# Nanobody mutations against a Rhodococcus helical bundle

The target is a three-helix bundle dimerization domain-containing protein from Rhodococcus sp. B50, possibly just one domain of it. The site is mostly helical, with several arginines beside a hydrophobic patch.

Target sequence: MSDIYTDHEAHGLERAVASLVQQFPQLPETVVRQAVAEAVRAYQGRPIREFIPLFVERRARRALAADSH

Starting nanobody: QVQLVESGGGLVQAGGSLKVSCAASGRTSGIQAVAWFRQAPGKEREFVSGIFRDGRTVYADSVKGRFTISRDNTKNTVSLQMDSLKPEDTAVYYCAAHVYDADIGRPDDDFDYWGQGTQVTVSS

This is the structural model for those sequences.
Amino acid sequence: MSDIYTDHEAHGLERAVASLVQQFPQLPETVVRQAVAEAVRAYQGRPIREFIPLFVERRARRALAADSH
Amino acid sequence: QVQLVESGGGLVQAGGSLKVSCAASGRTSGIQAVAWFRQAPGKEREFVSGIFRDGRTVYADSVKGRFTISRDNTKNTVSLQMDSLKPEDTAVYYCAAHVYDADIGRPDDDFDYWGQGTQVTVSS
Repeated sequence: MSDIYTDHEAHGLERAVASLVQQFPQLPETVVRQAVAEAVRAYQGRPIREFIPLFVERRARRALAADSH
Repeated sequence: QVQLVESGGGLVQAGGSLKVSCAASGRTSGIQAVAWFRQAPGKEREFVSGIFRDGRTVYADSVKGRFTISRDNTKNTVSLQMDSLKPEDTAVYYCAAHVYDADIGRPDDDFDYWGQGTQVTVSS
């Protein structure tokens, strides 16, 4: 199985990171990127990849919100 | 809560056209994407098309060039115009929504709300 994402998926994931950095300005970008990476692993093997960045953003946002307290 | 209701299904001859619509009601401001799926008897449900909140659209390869997804925000409606229909397009068509803030107790599903479906039948 290839580990290479399409350009569209990679671009969507960078949009998710940018959005989360703006939502959590108190967190280092590295922490946001780690949360996104964790969320991406939850969706490995899913056949419909076009929505992965959207699902990833919600999952990562929930993780970051829970930890910020 | 979001409720989704499909309409516009029916019987059409091959080469014909149909438009199916998905009307959303309830707390629709949180919808981040709406997608169409279809399921033929004995087959797994498959992705057809989707539209994101920002207006970007995606299509499955099998329908690209024949189907057009669109959204009317004033009516909270997403529609799928299906042209050049083939018997292989026969299925129940479902709309589904992904929302920004799904309930914490909900399982980690990809799409949070589903309609009950509308039958599209394409005869030879």

Each effect comes from comparing predicted interfaces, so structures and outcomes alike are computed, not measured. Residues are numbered sequentially along each chain, not by an antibody scheme. Every variant mutates the nanobody and is compared with the parent sequence, the best design so far.

## Asp112 to Gln

In CDR3, Asp112 forms a salt bridge with target Arg58. What happens with neutral Gln?

Result: The variant scores above the parent sequence and replaces it. Gln112 packs against target Arg58, which gains a backbone hydrogen bond from binder Ala102 and loses one from Val99. This rearrangement may outweigh the lost charge pair.

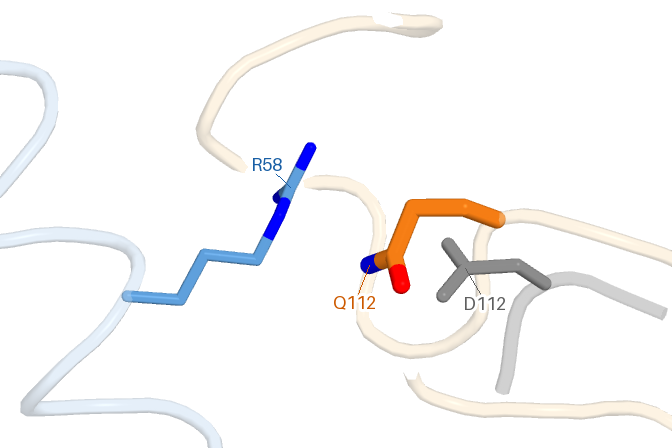
Asp112 to Gln beside target Arg58, with the old side chain gray, the new one orange and the target blue. Dashes in these pictures mark polar contacts in a single prediction; the discussion ignores those that don't recur across predictions.

## Asp103 to Glu

Asp103 in CDR3 pairs with target Arg61. What does a longer acid do?

Result: A much weaker binder is expected, and no reliable pose emerges. The charge is unchanged, so side-chain length probably matters.

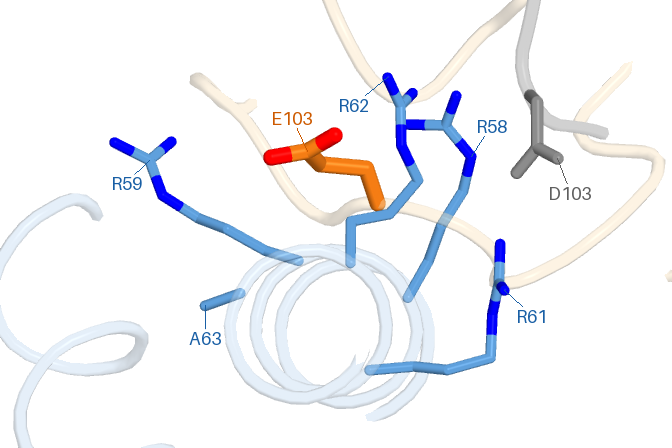
Asp103 to Glu, overlaid on the parent's pose near target Arg58, Arg61 and Arg62.

## Tyr100 to Phe and Asp103 to Glu

In CDR3, Tyr100 hydrogen-bonds to target Gln23 and Glu57, while Asp103 pairs with target Arg61. How does removing the hydroxyl and lengthening the acid fare?

Result: The pair scores far below the parent sequence, with no dependable pose. Glu103 does this alone, so little can be learned about Phe100.

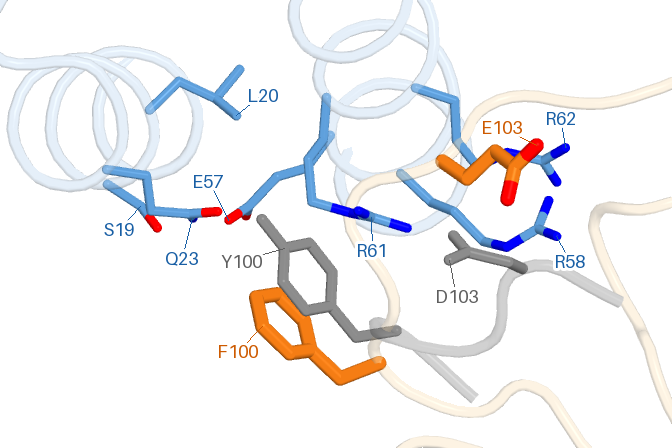
Tyr100 to Phe and Asp103 to Glu, overlaid on the parent's pose near target Gln23, Glu57 and Arg61.

## Val58 to Arg and Asp109 to Val

Val58 in CDR2 rests against target Glu50 and Phe51, and Asp109 in CDR3 makes a backbone hydrogen bond with target Arg58. What follows from changing both?

Result: This is expected to be a far weaker binder, and its placement is uncertain. A bulky charge beside target Phe51 or the loss of an acid could be responsible.

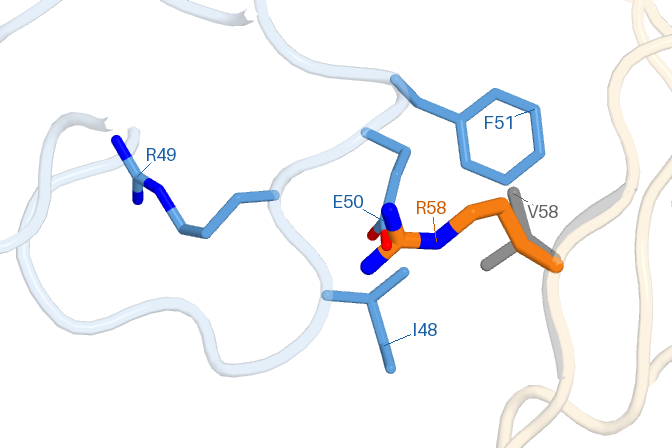
Val58 to Arg, overlaid on the parent's pose near target Ile48, Glu50 and Phe51.

## Arg56 to Ile and Asp110 to Arg

Arg56 in CDR2 hydrogen-bonds to target His8. Asp110 in CDR3 bonds with target Tyr43 and Arg46 and touches Phe55. How do the replacements compare?

Result: They score far below the parent sequence and yield no trustworthy pose. Repulsion between Arg110 and target Arg46 is plausible, though neither mutation is isolated.

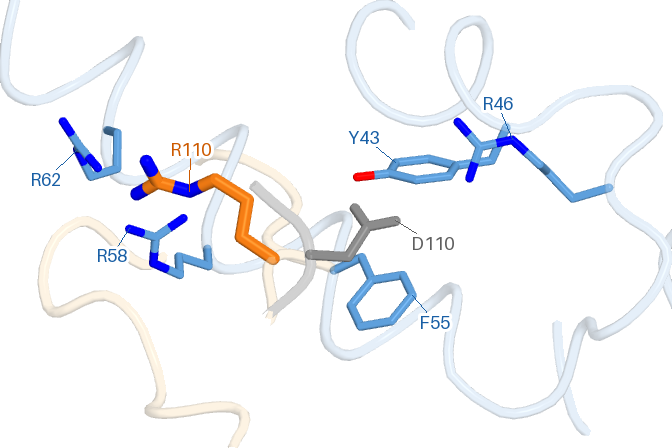
Asp110 to Arg, overlaid on the parent's pose near target Tyr43, Arg46 and Phe55.

## Phe52 to Leu and Tyr100 to Lys

Phe52 in CDR2 lies against target Glu50, Phe51 and Leu54. Tyr100 in CDR3 contacts target Gln23, Glu57, Arg58 and Arg61. What comes of replacing both rings?

Result: A much stronger binder is expected, and it becomes the parent sequence. Leu52 keeps target Glu50 and Phe51, Lys100 only grazes its neighbours, and binder Ala102 gains a backbone bond to target Arg61. These contacts do not readily explain so large a gain.

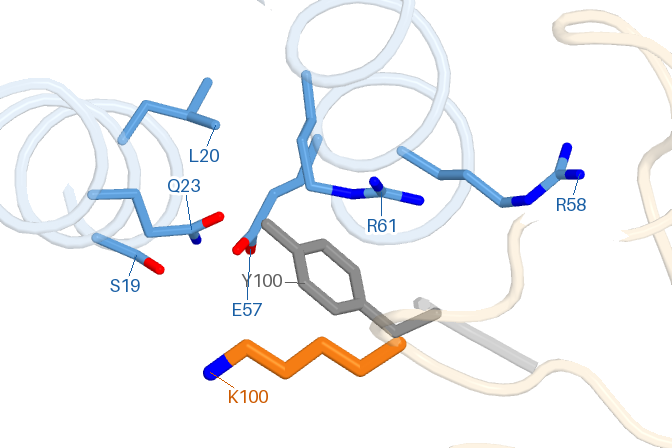
Tyr100 to Lys near target Ser19, Gln23, Glu57 and Arg61.

## Pro107 to Ser

Pro107 in CDR3 leans on target Arg62 and makes a backbone bond with target Arg58. What does a more flexible residue do?

Result: Ser scores far below Pro, leaving the pose unresolved. The proline ring probably helps hold the loop in shape.

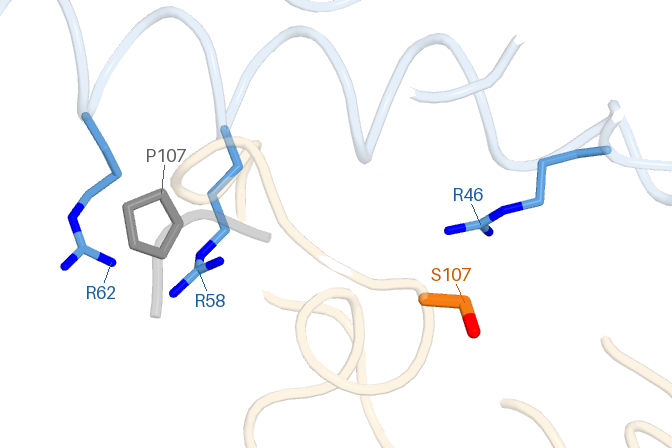
Pro107 to Ser, overlaid on the parent's pose near target Arg58 and Arg62.

## Gln32 to Glu and Ala102 to Asp

Gln32 in CDR1 touches target Leu54, and Ala102 in CDR3 makes backbone bonds with target Arg58 and Arg61. What do two added acids do?

Result: The variant scores above the parent sequence and is carried forward. Glu32 keeps its contact, and Asp102 keeps only the Arg58 bond. Binder Lys100 and Asp101 gain hydrogen bonds to target Ser19 and Gln23, respectively. Negative charge may suit this arginine-rich face, but neither mutation can be credited alone.

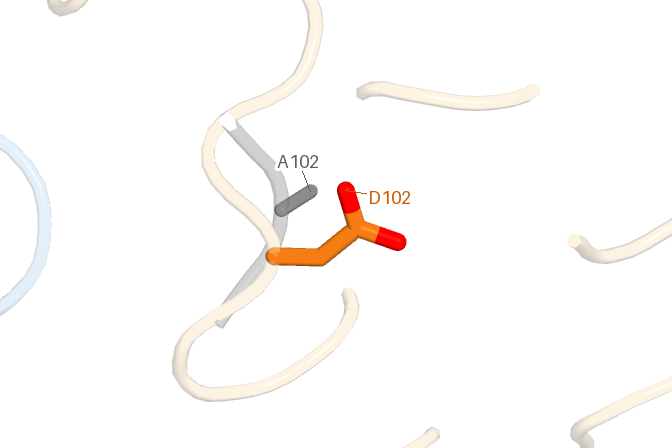
Ala102 to Asp, with no target residue close enough to draw.

## Asp110 to Ile

Asp110 in CDR3 bonds with target Tyr43 and Arg46 beside Phe55. How does a hydrophobic side chain fare?

Result: It is expected to make a far weaker binder. Ile110 touches only target Phe55, which binder His98 and Phe111 no longer reach. The acid's polar bonds seem to anchor the surrounding packing.

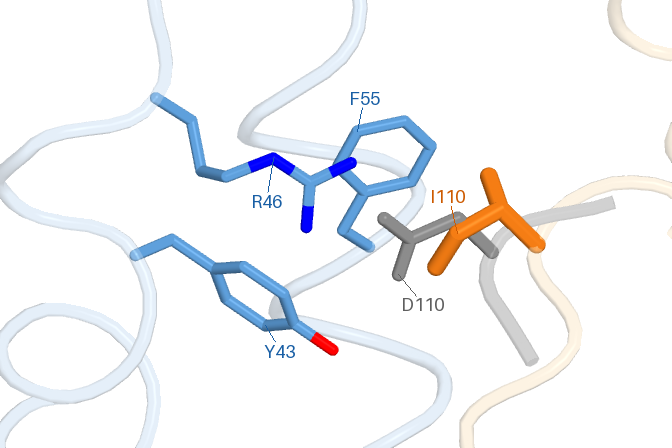
Asp110 to Ile near target Tyr43, Arg46 and Phe55.

## Asp102 to Ser and Arg106 to Gly

Both CDR3 residues hydrogen-bond to target Arg58 through the backbone. What happens when their side chains shrink?

Result: The variant scores far below the parent sequence. Both bonds survive and Ser102 adds one to target Arg61, but the hydrogen bonds to target Ser19 and Gln23 disappear. Lost negative charge or a looser loop could be the cause.

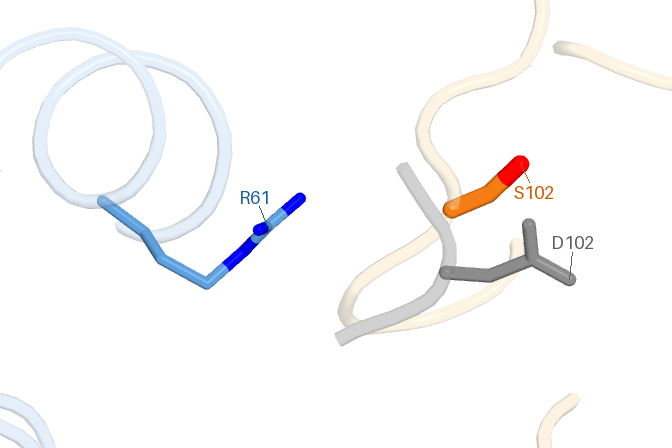
Asp102 to Ser beside target Arg61.

## Leu52 to Phe

Leu52 in CDR2 sits against target Glu50 and Phe51. What does restoring the ring do?

Result: A far weaker binder is expected. Phe52 adds target Leu54, yet the binder loses its bonds to target Ser19 and Gln23, and binder Val58 leaves target Ile48. The larger ring may shift how the nanobody sits.

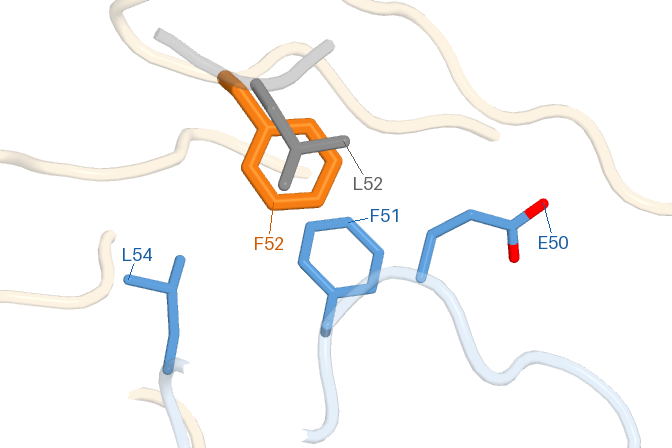
Leu52 to Phe near target Glu50, Phe51 and Leu54.

## Lys100 to Tyr

Lys100 in CDR3 hydrogen-bonds to target Ser19 and forms a salt bridge with target Glu57. How does the original Tyr compare?

Result: Tyr scores far below Lys. It hydrogen-bonds to target Gln23 and Glu57 and packs broadly, but the salt bridge goes, as does binder Asp101's bond to Gln23. A flexible positive side chain apparently suits this spot better.

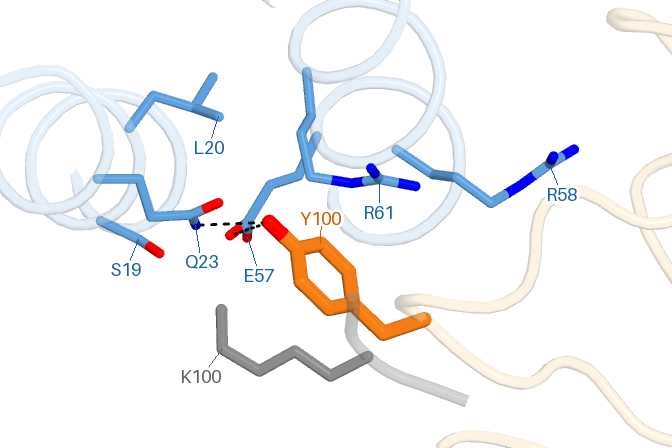
Lys100 to Tyr near target Ser19, Gln23 and Glu57.

## Asp109 to Pro

Asp109 in CDR3 makes a backbone bond with target Arg58. What does a rigid ring do here?

Result: The variant is expected to be a much weaker binder. That bond persists and new salt bridges reach target Arg58, but binder Gly105, Arg106 and Pro107 each lose a contact. Proline probably reshapes the loop.

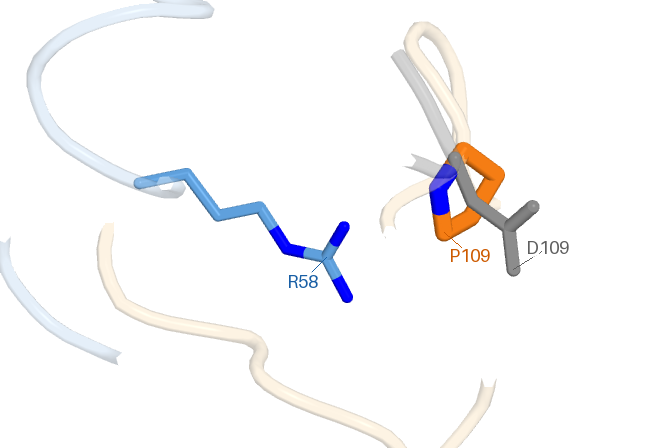
Asp109 to Pro beside target Arg58.

## Tyr59 to Leu and Asp109 to Ala

Tyr59 in CDR2 just brushes target Ile48, while Asp109 in CDR3 has its backbone bond with target Arg58. What follows from trimming both?

Result: The pair scores below the parent sequence. Leu59 makes no lasting contact, and Ala109 keeps the bond. Every replacement tried at 109 removes an acid, which may matter, but the contacts leave the cause open.

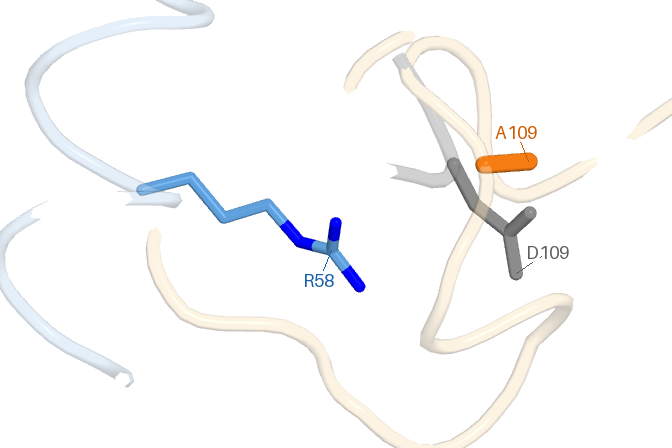
Asp109 to Ala beside target Arg58.

## Asp103 to Asn

Asp103 in CDR3 forms a salt bridge with target Arg61 and also contacts target Arg62. What does a similarly sized neutral residue do?

Result: A weaker binder is expected. Asn103 has only a hydrogen bond to target Arg61, and binder Lys100 loses both its partners. Taken with Glu103, this suggests that charge and length both count.

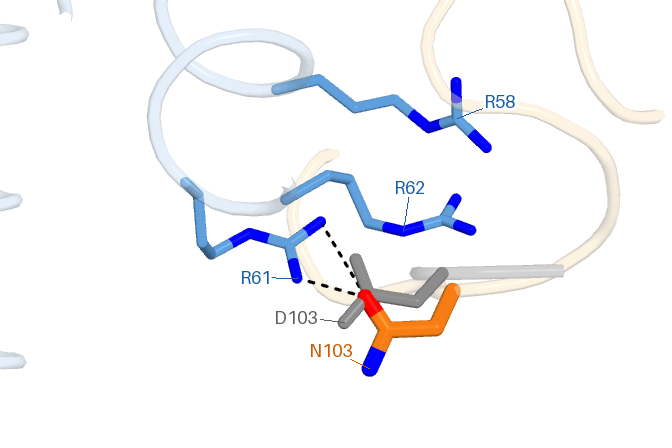
Asp103 to Asn near target Arg58, Arg61 and Arg62.

## Gly105 to Asp

Gly105 in CDR3 makes a backbone bond with target Arg62. What does adding an acidic side chain do?

Result: The variant scores far below the parent sequence. Asp105 finds no steady partner, binder Ile104 takes over the Arg62 bond, and the bonds to target Ser19 and Gln23 vanish. The loop may need glycine's backbone freedom.

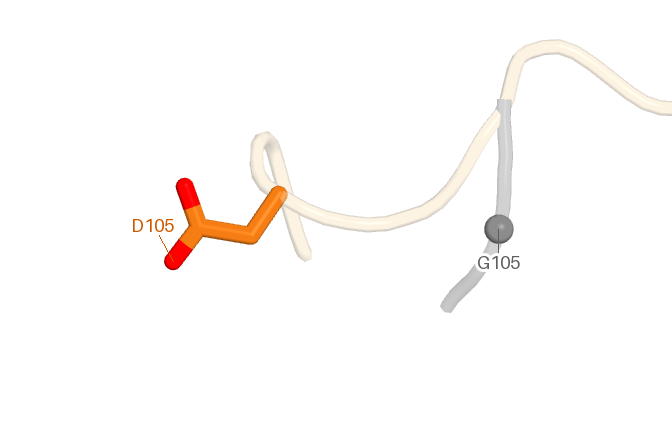
Gly105 to Asp, with the old binder overlaid on the new pose and no target residue close enough to draw.

## Arg56 to Glu and Phe111 to Glu

Arg56 in CDR2 lies near the like charge of target Arg15, and Phe111 in CDR3 packs against target Phe51 and Phe55. How do acids fare at both?

Result: This is expected to be a far weaker binder, in a different pose. Glu56 pairs with target Arg61, while Glu111 only grazes target Ile48. Lost aromatic packing is a likely cause, though it is not isolated.

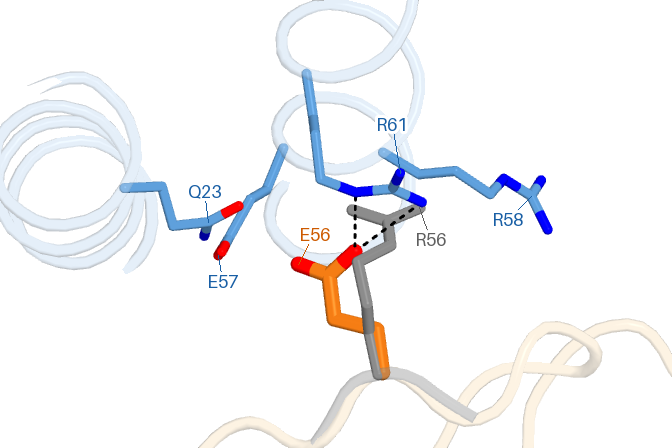
Arg56 to Glu near target Glu57 and Arg61, with the old binder overlaid on the new pose.

## Ala35 to Ile and Asp101 to Glu

Ala35 in CDR1 lightly touches target Phe51. Asp101 in CDR3 bonds with target Gln23 and Arg61. What does enlarging both do?

Result: The pair scores far below the parent sequence. Ile35 packs against target Phe51, but binder Phe111 loses that contact. Glu101 hardly meets its partners, and binder Lys100 loses its own. Either larger side chain may crowd the interface.

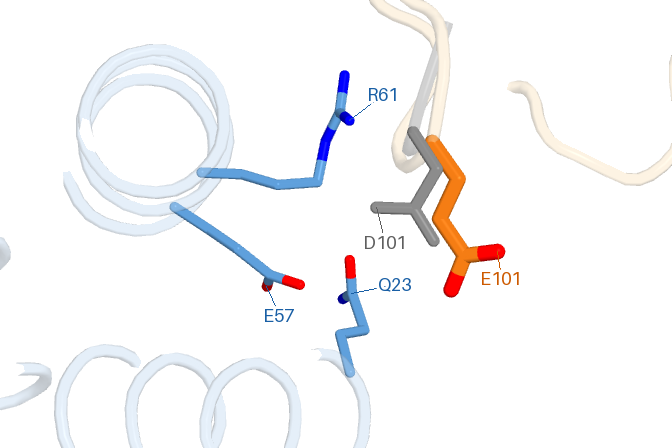
Asp101 to Glu near target Gln23, Glu57 and Arg61.

## The final design

The best design carries Gln32 to Glu, Phe52 to Leu, Tyr100 to Lys, Ala102 to Asp and Asp112 to Gln. It scores far above the starting nanobody, with a confidently predicted interface.

Final sequence: QVQLVESGGGLVQAGGSLKVSCAASGRTSGIEAVAWFRQAPGKEREFVSGILRDGRTVYADSVKGRFTISRDNTKNTVSLQMDSLKPEDTAVYYCAAHVKDDDIGRPDDDFQYWGQGTQVTVSS

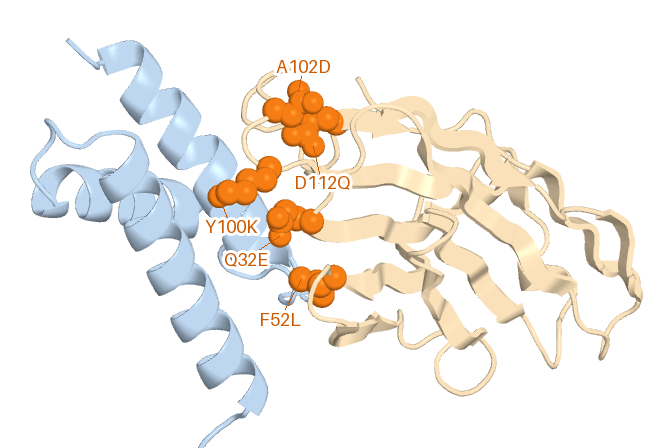
The final complex, with the target pale blue, the binder pale orange and the changed side chains as orange spheres.

## What this target wants

The predictions favor covering target Phe51, Leu54 and Phe55 with binder Phe47, Leu52, Val58, His98 and Phe111, with Leu preferred to Phe at 52. They also favor specific charge pairs: binder Lys100 with target Glu57, the short acids Asp101 and Asp103 with target Arg61, and Asp110 with target Arg46. The CDR3 backbone grips target Arg58 and Arg62, apparently helped by binder Gly105 and Pro107, and Gln is preferred to Asp at 112.

The predictions argue against lengthening or neutralizing Asp103, removing the acid at 110, returning Tyr to 100, placing Pro at 109 or disturbing Gly105 and Pro107. Extra negative charge is not favored everywhere, even on this arginine-rich face, and a new contact can cost better ones elsewhere.